User: The target is ribosome hibernation promoting factor: MNLTISGHHLDLTAPIRAYTKEKMKRLERHFDHLIDAQVILSVEKERQKAEATIRCSGATLHAEAIHSDLYAAIDLLADKLDQQTRKHKDKRRDHHASEVVHHQASL

The starting nanobody, numbered sequentially along its chain, is: EVQLVESGGGLVQPGGSLRLSCAASGFKSPVSSSAWFRQAPGKEREGVSGINTYRGKTYYADSVKGRFTISSDNAKNTVYLQMNSLRPEDTAVYYCARAFAGISRLWKAEFADYWGKGTLVTVSS

Predicted complex (target, then binder):
């Protein structure tokens, strides 16, 4: 997965980059079709925001999370994206399975 | 450029007091937590005290409870450690650390986005 991390009014430190990279790499365990991801991190007092747009085969997924701890916000973001990628994978499987059954029955 | 600068270290007699300061500059946004760590010669670095930037919740190592007080001045972007009733065992280089993580994560993992260079505290007769 081609990963871009940027900060909005935030200096990206090596720990932030490493933590975000590790969490996003874990998504690839569930999907081999992740093409690229853009993560935007921002800080405003107690509202630490992590948001991402992920491009998959034939789809674009988006999620965001807010927490008082930026690393916790990244955790929540990763959880939301993991759930979305699993749902997208399931829809592709169901579509393919339904398509095959339909084609066979028409014979 | 982001910098953390510790000051206030020095030589002090047992039972004396020192106040350490950790001034931050060049930050685009405030951090979530700050902590003081120390490392004595031949020992591993250990957590001393920590503070949440906005909520002000504080943490202390058992060895310093009742003697040390952490505080912050968010307007000056500065964190302080008031050290009273100093003992020879408190002799160490004291490091300031700051993170966009919560204080529990910073404390447990010695996990910081920024580290200072340290200030030496010597407690000796």
């Amino acid at each position: 997965m081609n990963l871009t991390i940027s900060g909005h009014h935030l200096d990206l430190t090596a720990p932030i980059r490493a933590y975000t990279k590790e969490k996003m790499k874990r998504l690839e365990r569930h999907f081999d079709h992740l093409i690229d991801a853009q993560v935007i991190l921002s800080v405003e007092k107690e509202r630490q925001k992590a948001e991402a747009t992920i491009r998959c085969s034939g789809a674009t997924l988006h999620a965001e999370a807010i927490h008082s701890d930026l690393y916790a916000a990244i955790d929540l973001l990763a959880d939301k994206l993991d759930q979305q990628t699993r749902k997208h994978k399931d829809k592709r499987r169901d579509h393919h399975a339904s398509e095959v059954v339909h084609h066979q029955a028409s014979l | 450029e982001v910098q953390l600068v510790e000051s206030g270290g020095g030589l002090v007699q047992p039972g004396g007091s020192l106040r350490l300061s950790c001034a931050a500059s060049g930050f685009k946004s405030p951090v979530s937590s700050s902590a003081w760590f120390r490392q004595a010669p031949g020992k591993e670095r250990e957590g001393v005290s920590g503070i949440n930037t906005y909520r002000g919740k504080t943490y202390y190592a058992d060895s310093v409870k009742g003697r040390f007080t952490i505080s912050s001045d968010n307007a000056k972007n500065t964190v302080y450690l008031q050290m009273n009733s100093l003992r020879p065992e408190d002799t160490a280089v004291y490091y300031c650390a700051r993170a966009f993580a919560g204080i529990s994560r910073l404390w447990k993992a010695e996990f910081a986005d920024y580290w200072g260079k340290g200030t030496l505290v010597t407690v000796s007769s």

Expert: All structures and binding effects here are predictions, so experiments might show something different.

User: Is binding lost with Gly102 to Ser in the nanobody's CDR3?

Expert: No, predicted binding improves. Gly102 hydrogen bonds to target Asp69 through its backbone. Serine keeps that bond, while its small polar side chain adds packing and a hydrogen bond to the same aspartate, which probably explains the gain. This design becomes the parent sequence.

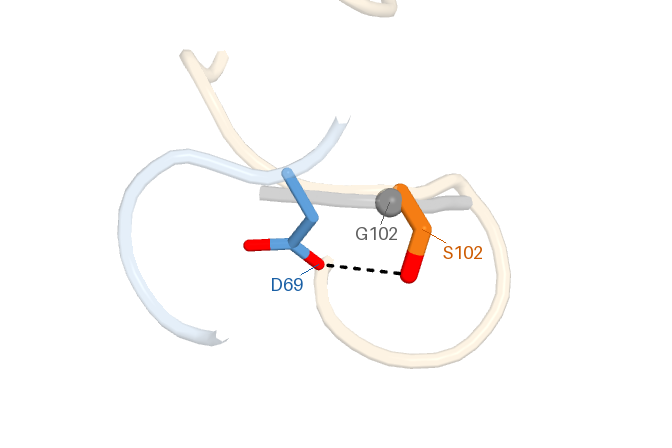
Gly102 to Ser beside target Asp69, with the old residue gray, the new one orange and the target blue. In every panel, a dashed line is a polar contact in that particular model; a bond that most other predictions lack is treated as absent in the text.

User: What is the expected outcome of Ser29 to Leu in CDR1 with Tyr114 to Thr in CDR3?

Expert: Binding is likely much impaired. Ser29 hydrogen bonds to the backbone of target His9 and rests against target Val43, whereas leucine, lacking a hydroxyl, only grazes His9. Thr114 gives up most of tyrosine's contact with target Thr13. Binder Lys28 also loses its salt bridge to target Asp11. Either substitution could be responsible.

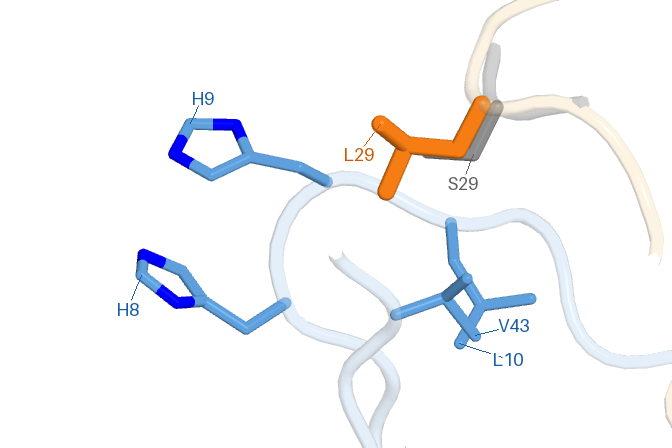
Ser29 to Leu with target His8, His9, Leu10 and Val43.

User: What happens with Ala101 to His and Ser102 to Arg, both in CDR3?

Expert: Predicted binding decreases sharply. In the parent sequence, these small residues sit against target Tyr71 and Asp69, respectively. Larger ones may crowd that surface, but the variant cannot be placed reliably, so its contacts are unknown.

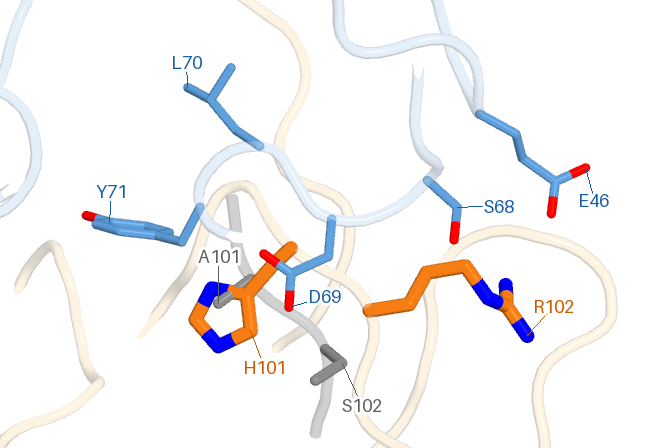
Ala101 to His and Ser102 to Arg, overlaid on the parent pose, with target Asp69, Leu70 and Tyr71.

User: Would Gly26 to Trp in CDR1 with Arg105 to Leu in CDR3 be worth keeping?

Expert: No, modelled binding declines steeply. Gly26 only brushes target Asp11, but Arg105 forms salt bridges with target Asp69 and Asp75 and lies against Tyr71. Leucine cannot pair with those acids. That is a plausible cause, though no dependable pose emerges and the tryptophan may contribute.

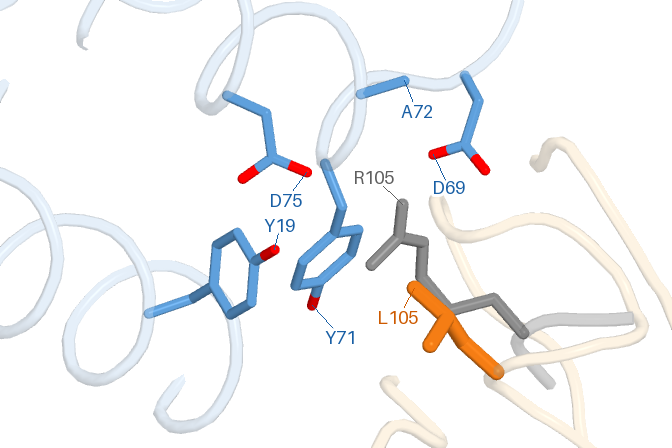
Arg105 to Leu with target Asp69, Tyr71 and Asp75.

User: Suppose CDR1 changes Pro30 to Gly. Is that an upgrade?

Expert: No, a predicted downgrade. Both residues make only marginal contact with target Val43, so contacts do not explain it. Proline's rigid ring may help hold the loop in shape.

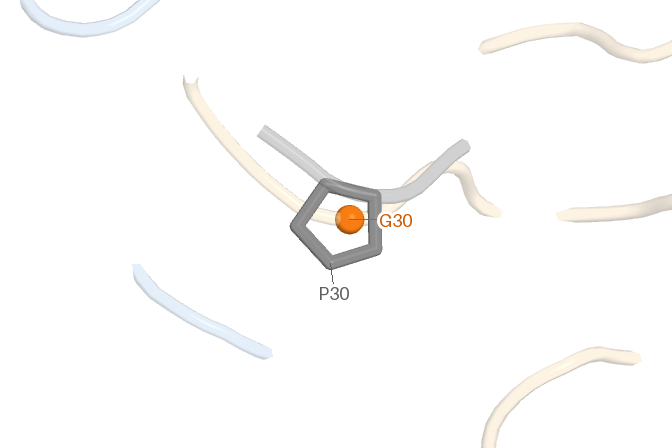
Pro30 to Gly, with no target residue close enough to draw.

User: Does affinity rise with Arg105 to Gly and Asp113 to Glu in CDR3?

Expert: No, computed affinity falls greatly. Glycine removes the side chain that pairs with target Asp69 and Asp75. Binder Asp113 hydrogen bonds to target Thr13 and Tyr71 and touches Ile16, an arrangement the longer glutamate may not fit. With no reliable pose, the cause stays uncertain.

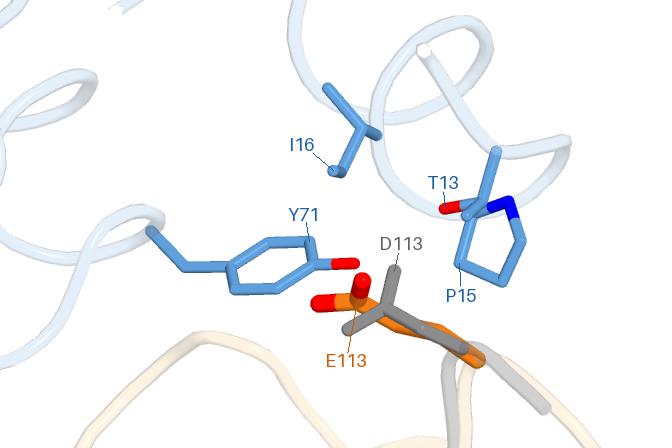
Asp113 to Glu, overlaid on the parent pose, with target Thr13, Ile16 and Tyr71.

User: Is binding lost with Phe100 to His in CDR3?

Expert: No, it is predicted to be preserved. Phe100 covers a hydrophobic patch of target Leu10, Ile16, Val43 and Leu70. The smaller, more polar histidine keeps the leucine contacts and the backbone hydrogen bond to Leu70. New contacts, from binder Lys28 to target Leu10 and binder Tyr114 to target Asp11, may offset the lost packing. The parent sequence stays unchanged.

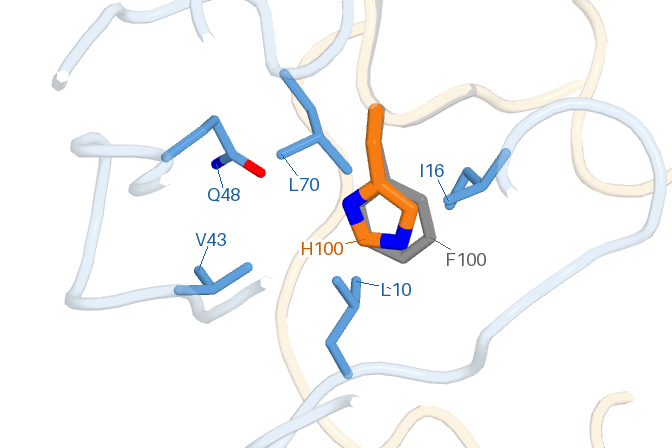
Phe100 to His with target Leu10, Ile16, Val43 and Leu70.

User: How is Arg55 to Tyr in CDR2 expected to compare with the parent sequence?

Expert: Binding is likely impaired. Arg55 forms a salt bridge with target Glu46, while neutral tyrosine hardly meets it, suggesting that the charge pairing matters.

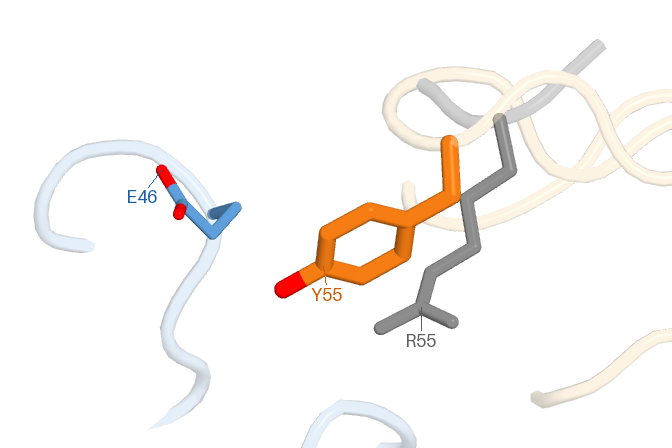
Arg55 to Tyr beside target Glu46.

User: What happens to binding with Ala101 to Arg in CDR3?

Expert: It is predicted to decrease sharply. Arginine keeps alanine's contact with target Tyr71 and also reaches target Asp69. However, binder Arg105 loses its salt bridge to Asp69, and both it and binder Phe111 lose their packing against Tyr71. The long side chain seems to displace useful neighbours.

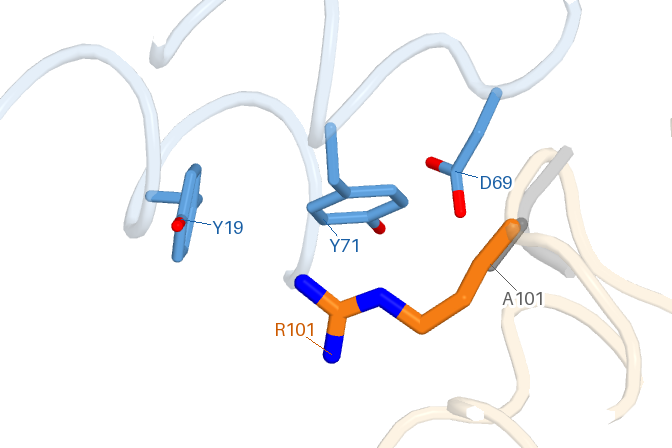
Ala101 to Arg with target Tyr19, Asp69 and Tyr71.

User: Would Arg55 to His in CDR2 with Asp113 to Tyr in CDR3 be worth adopting?

Expert: No, predicted binding declines greatly. His55 loses the salt bridge to target Glu46. Tyr113 lies against target Ile16, Leu70 and Tyr71 but lacks aspartate's hydrogen bonds to Thr13 and Tyr71, and binder Phe100 loses contact with target Ile16. The new packing apparently cannot replace the polar contacts, though each substitution's share is unknown.

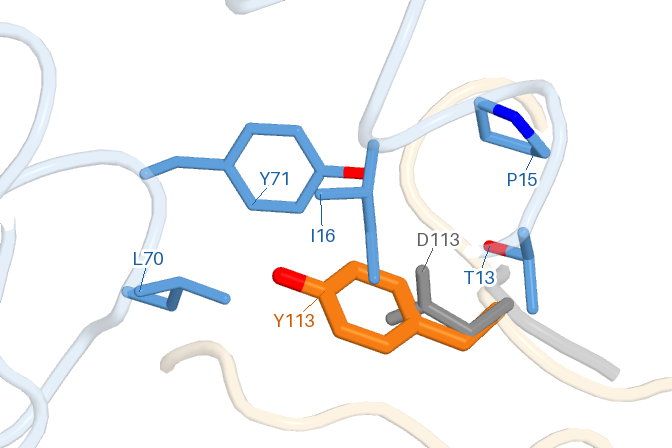
Asp113 to Tyr with target Thr13, Ile16, Leu70 and Tyr71.

User: Would swapping Ser32 to Trp in CDR1 be an upgrade?

Expert: No, a large predicted downgrade. Serine lightly touches target Gln48 and Ser68, and tryptophan finds no lasting contact. Such a small loss explains little, but the bulky ring may be hard to accommodate.

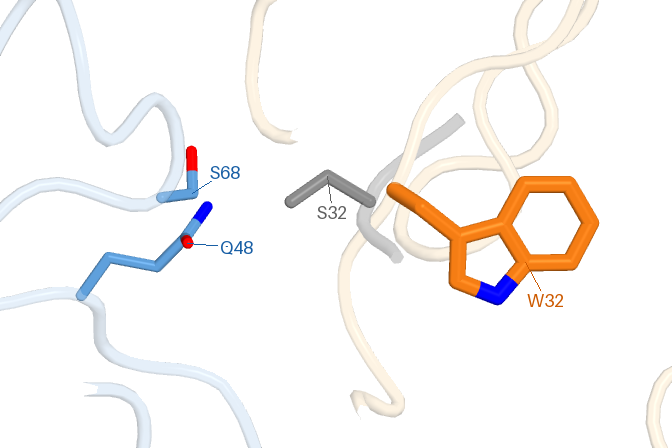
Ser32 to Trp with target Gln48 and Ser68.

User: Do Ser32 to Ile in CDR1 and Phe100 to Tyr in CDR3 bring a gain in affinity?

Expert: Yes, predicted affinity improves. Ile32 skims target Lys45 and Asp69 as well as Gln48 and Ser68. Tyr100 loses target Ile16 but keeps Leu10, Val43 and Leu70, including the backbone hydrogen bond. Binder Lys28 gains packing against target Leu10. The overall fit may be better, but neither substitution can be credited alone. Both join Ser102 in the parent sequence.

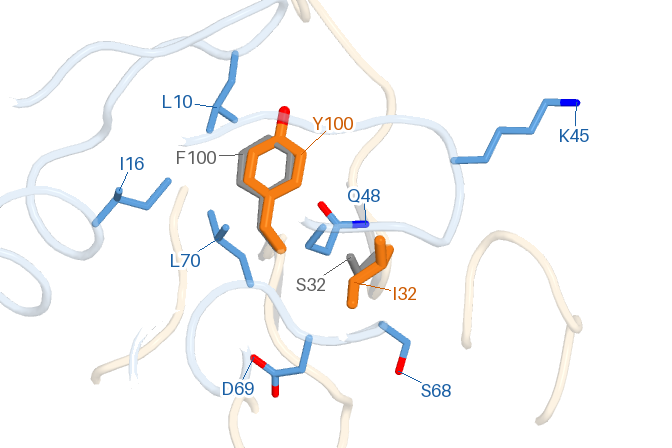
Ser32 to Ile and Phe100 to Tyr with target Leu10, Ile16, Gln48, Ser68 and Leu70.

User: Is binding lost with Tyr54 to Lys in CDR2?

Expert: Yes, modelled binding declines. The tyrosine ring rests on target Lys45 and Glu46, whereas lysine scarcely reaches Glu46. Binder Arg55 also loses its salt bridge there, so the ring may both supply packing and support its neighbour.

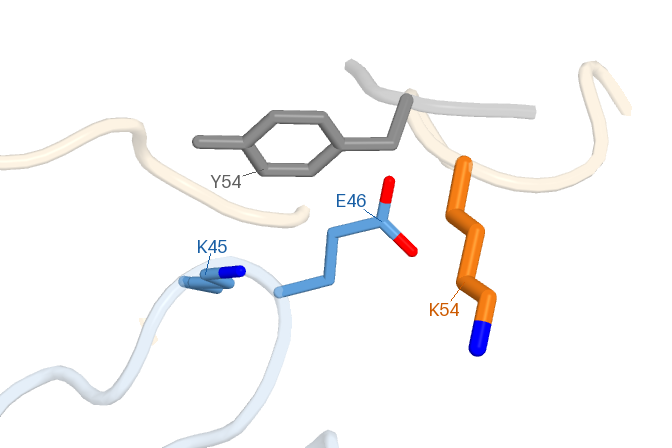
Tyr54 to Lys with target Lys45 and Glu46.

User: What is the expected outcome of Thr53 to Leu in CDR2?

Expert: Binding is likely impaired. Neither residue touches the target consistently, and binder Tyr100 even gains contact with target Ile16, so the contacts leave this result unexplained.

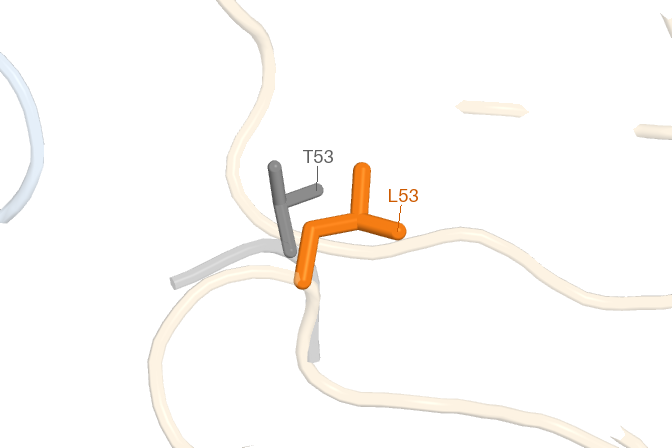
Thr53 to Leu, with no target residue near enough to show.

User: What happens with Ser29 to Pro in CDR1?

Expert: Predicted binding decreases. Proline loses serine's hydrogen bond to the target His9 backbone and its contact with target Val43. Binder Pro30 picks up Val43, but binder Lys28 stops packing against target His9, Leu10 and Asp11. As the leucine design also suggests, serine may anchor this stretch of loop.

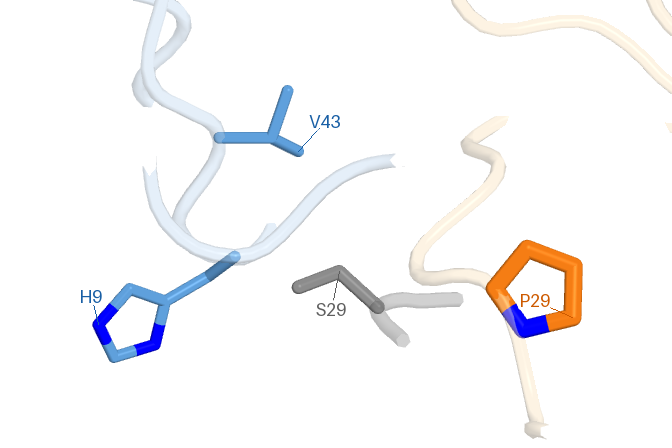
Ser29 to Pro with target His9 and Val43.

User: Would Lys28 to Thr in CDR1 with Tyr54 to Lys in CDR2 be worth keeping?

Expert: No, computed binding declines. Thr28 still touches target His9 and Leu10 but loses the packing and salt bridge with Asp11. Lys54 loses target Lys45 and pairs with Glu46 while binder Arg55 lets go, so one salt bridge merely replaces another. Tyr54 to Lys is unfavourable alone, leaving threonine's own effect unclear.

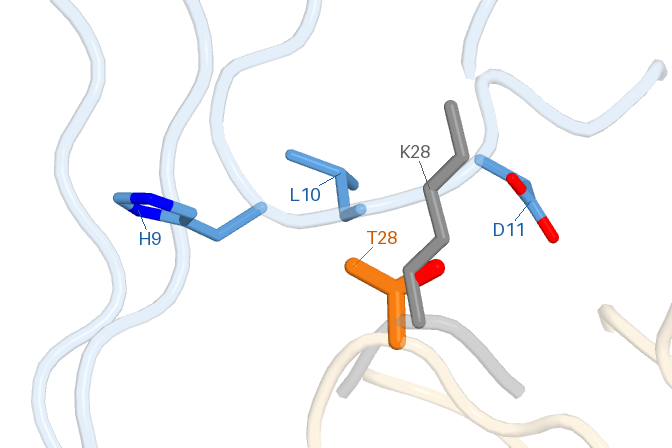
Lys28 to Thr with target His9, Leu10 and Asp11.

User: Suppose Pro30 to Gly in CDR1 comes with Ala112 to Val in CDR3. Is that an upgrade?

Expert: No, a predicted downgrade. Before and after, position 30 only grazes target Val43, and position 112 target Pro15. Contacts offer no explanation, though the result matches the earlier decline with Gly30 alone.

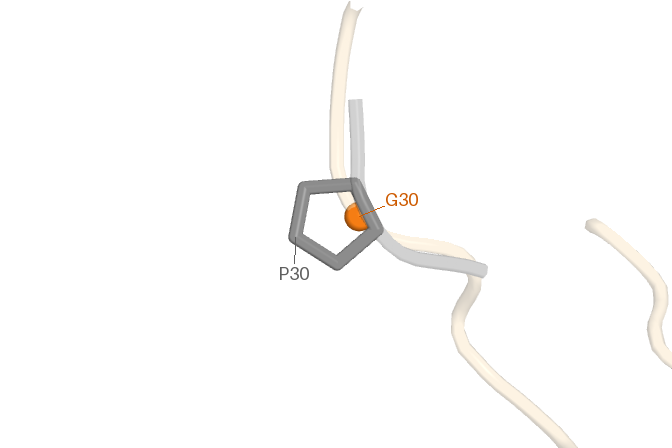
Pro30 to Gly, with no target residue within drawing range.

User: Is Phe111 to Leu in CDR3 a gain-of-affinity substitution?

Expert: No, predicted affinity is about the same. Phenylalanine touches target Tyr19 and Tyr71, while leucine keeps only Tyr71, suggesting that this hydrophobic contact suffices. The parent sequence retains Phe111.

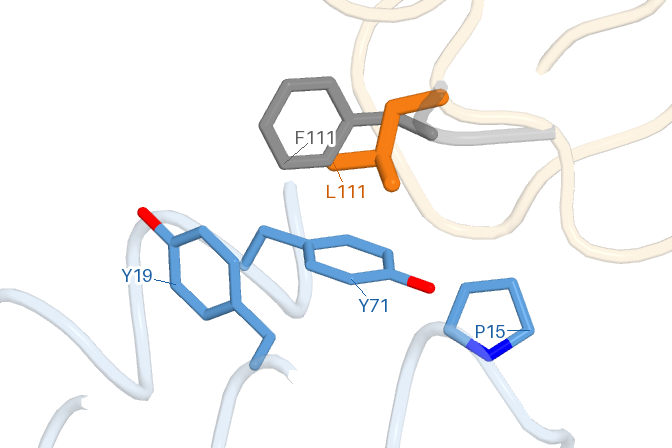
Phe111 to Leu with target Pro15, Tyr19 and Tyr71.

User: Which design is best overall?

Expert: The one combining Ser32 to Ile, Phe100 to Tyr and Gly102 to Ser, which is predicted to bind far better than the start: EVQLVESGGGLVQPGGSLRLSCAASGFKSPVISSAWFRQAPGKEREGVSGINTYRGKTYYADSVKGRFTISSDNAKNTVYLQMNSLRPEDTAVYYCARAYASISRLWKAEFADYWGKGTLVTVSS

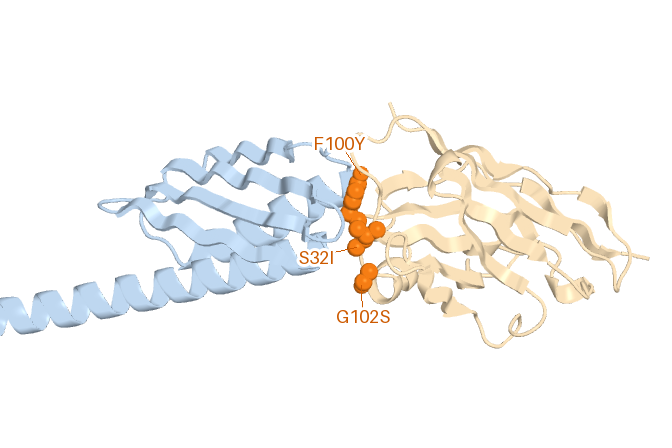
The final complex, with the target pale blue, the binder pale orange and the changed side chains as orange spheres.

User: What does this target want from a binder?

Expert: The predictions favour a CDR3 fitted closely around target Asp69, Leu70 and Tyr71. That means a ring at binder position 100 for the hydrophobic patch, a small alanine at 101 and a hydrogen-bonding serine at 102. They favour keeping Arg105 for target Asp69 and Asp75, and Asp113 for target Thr13 and Tyr71, although both are changed only alongside other substitutions. Binder position 111 accepts phenylalanine or leucine.

In CDR1, the preferred design has Lys28 facing target Asp11, Ser29 bonded to the target backbone, Pro30, and Ile32 in combination with Tyr100. In CDR2, aromatic Tyr54 and positive Arg55 meet target Glu46.

The predictions disfavour tryptophan at binder position 32, bulk at 101, glycine at 30, leucine at 53, and new contacts that come at the expense of existing salt bridges and hydrogen bonds.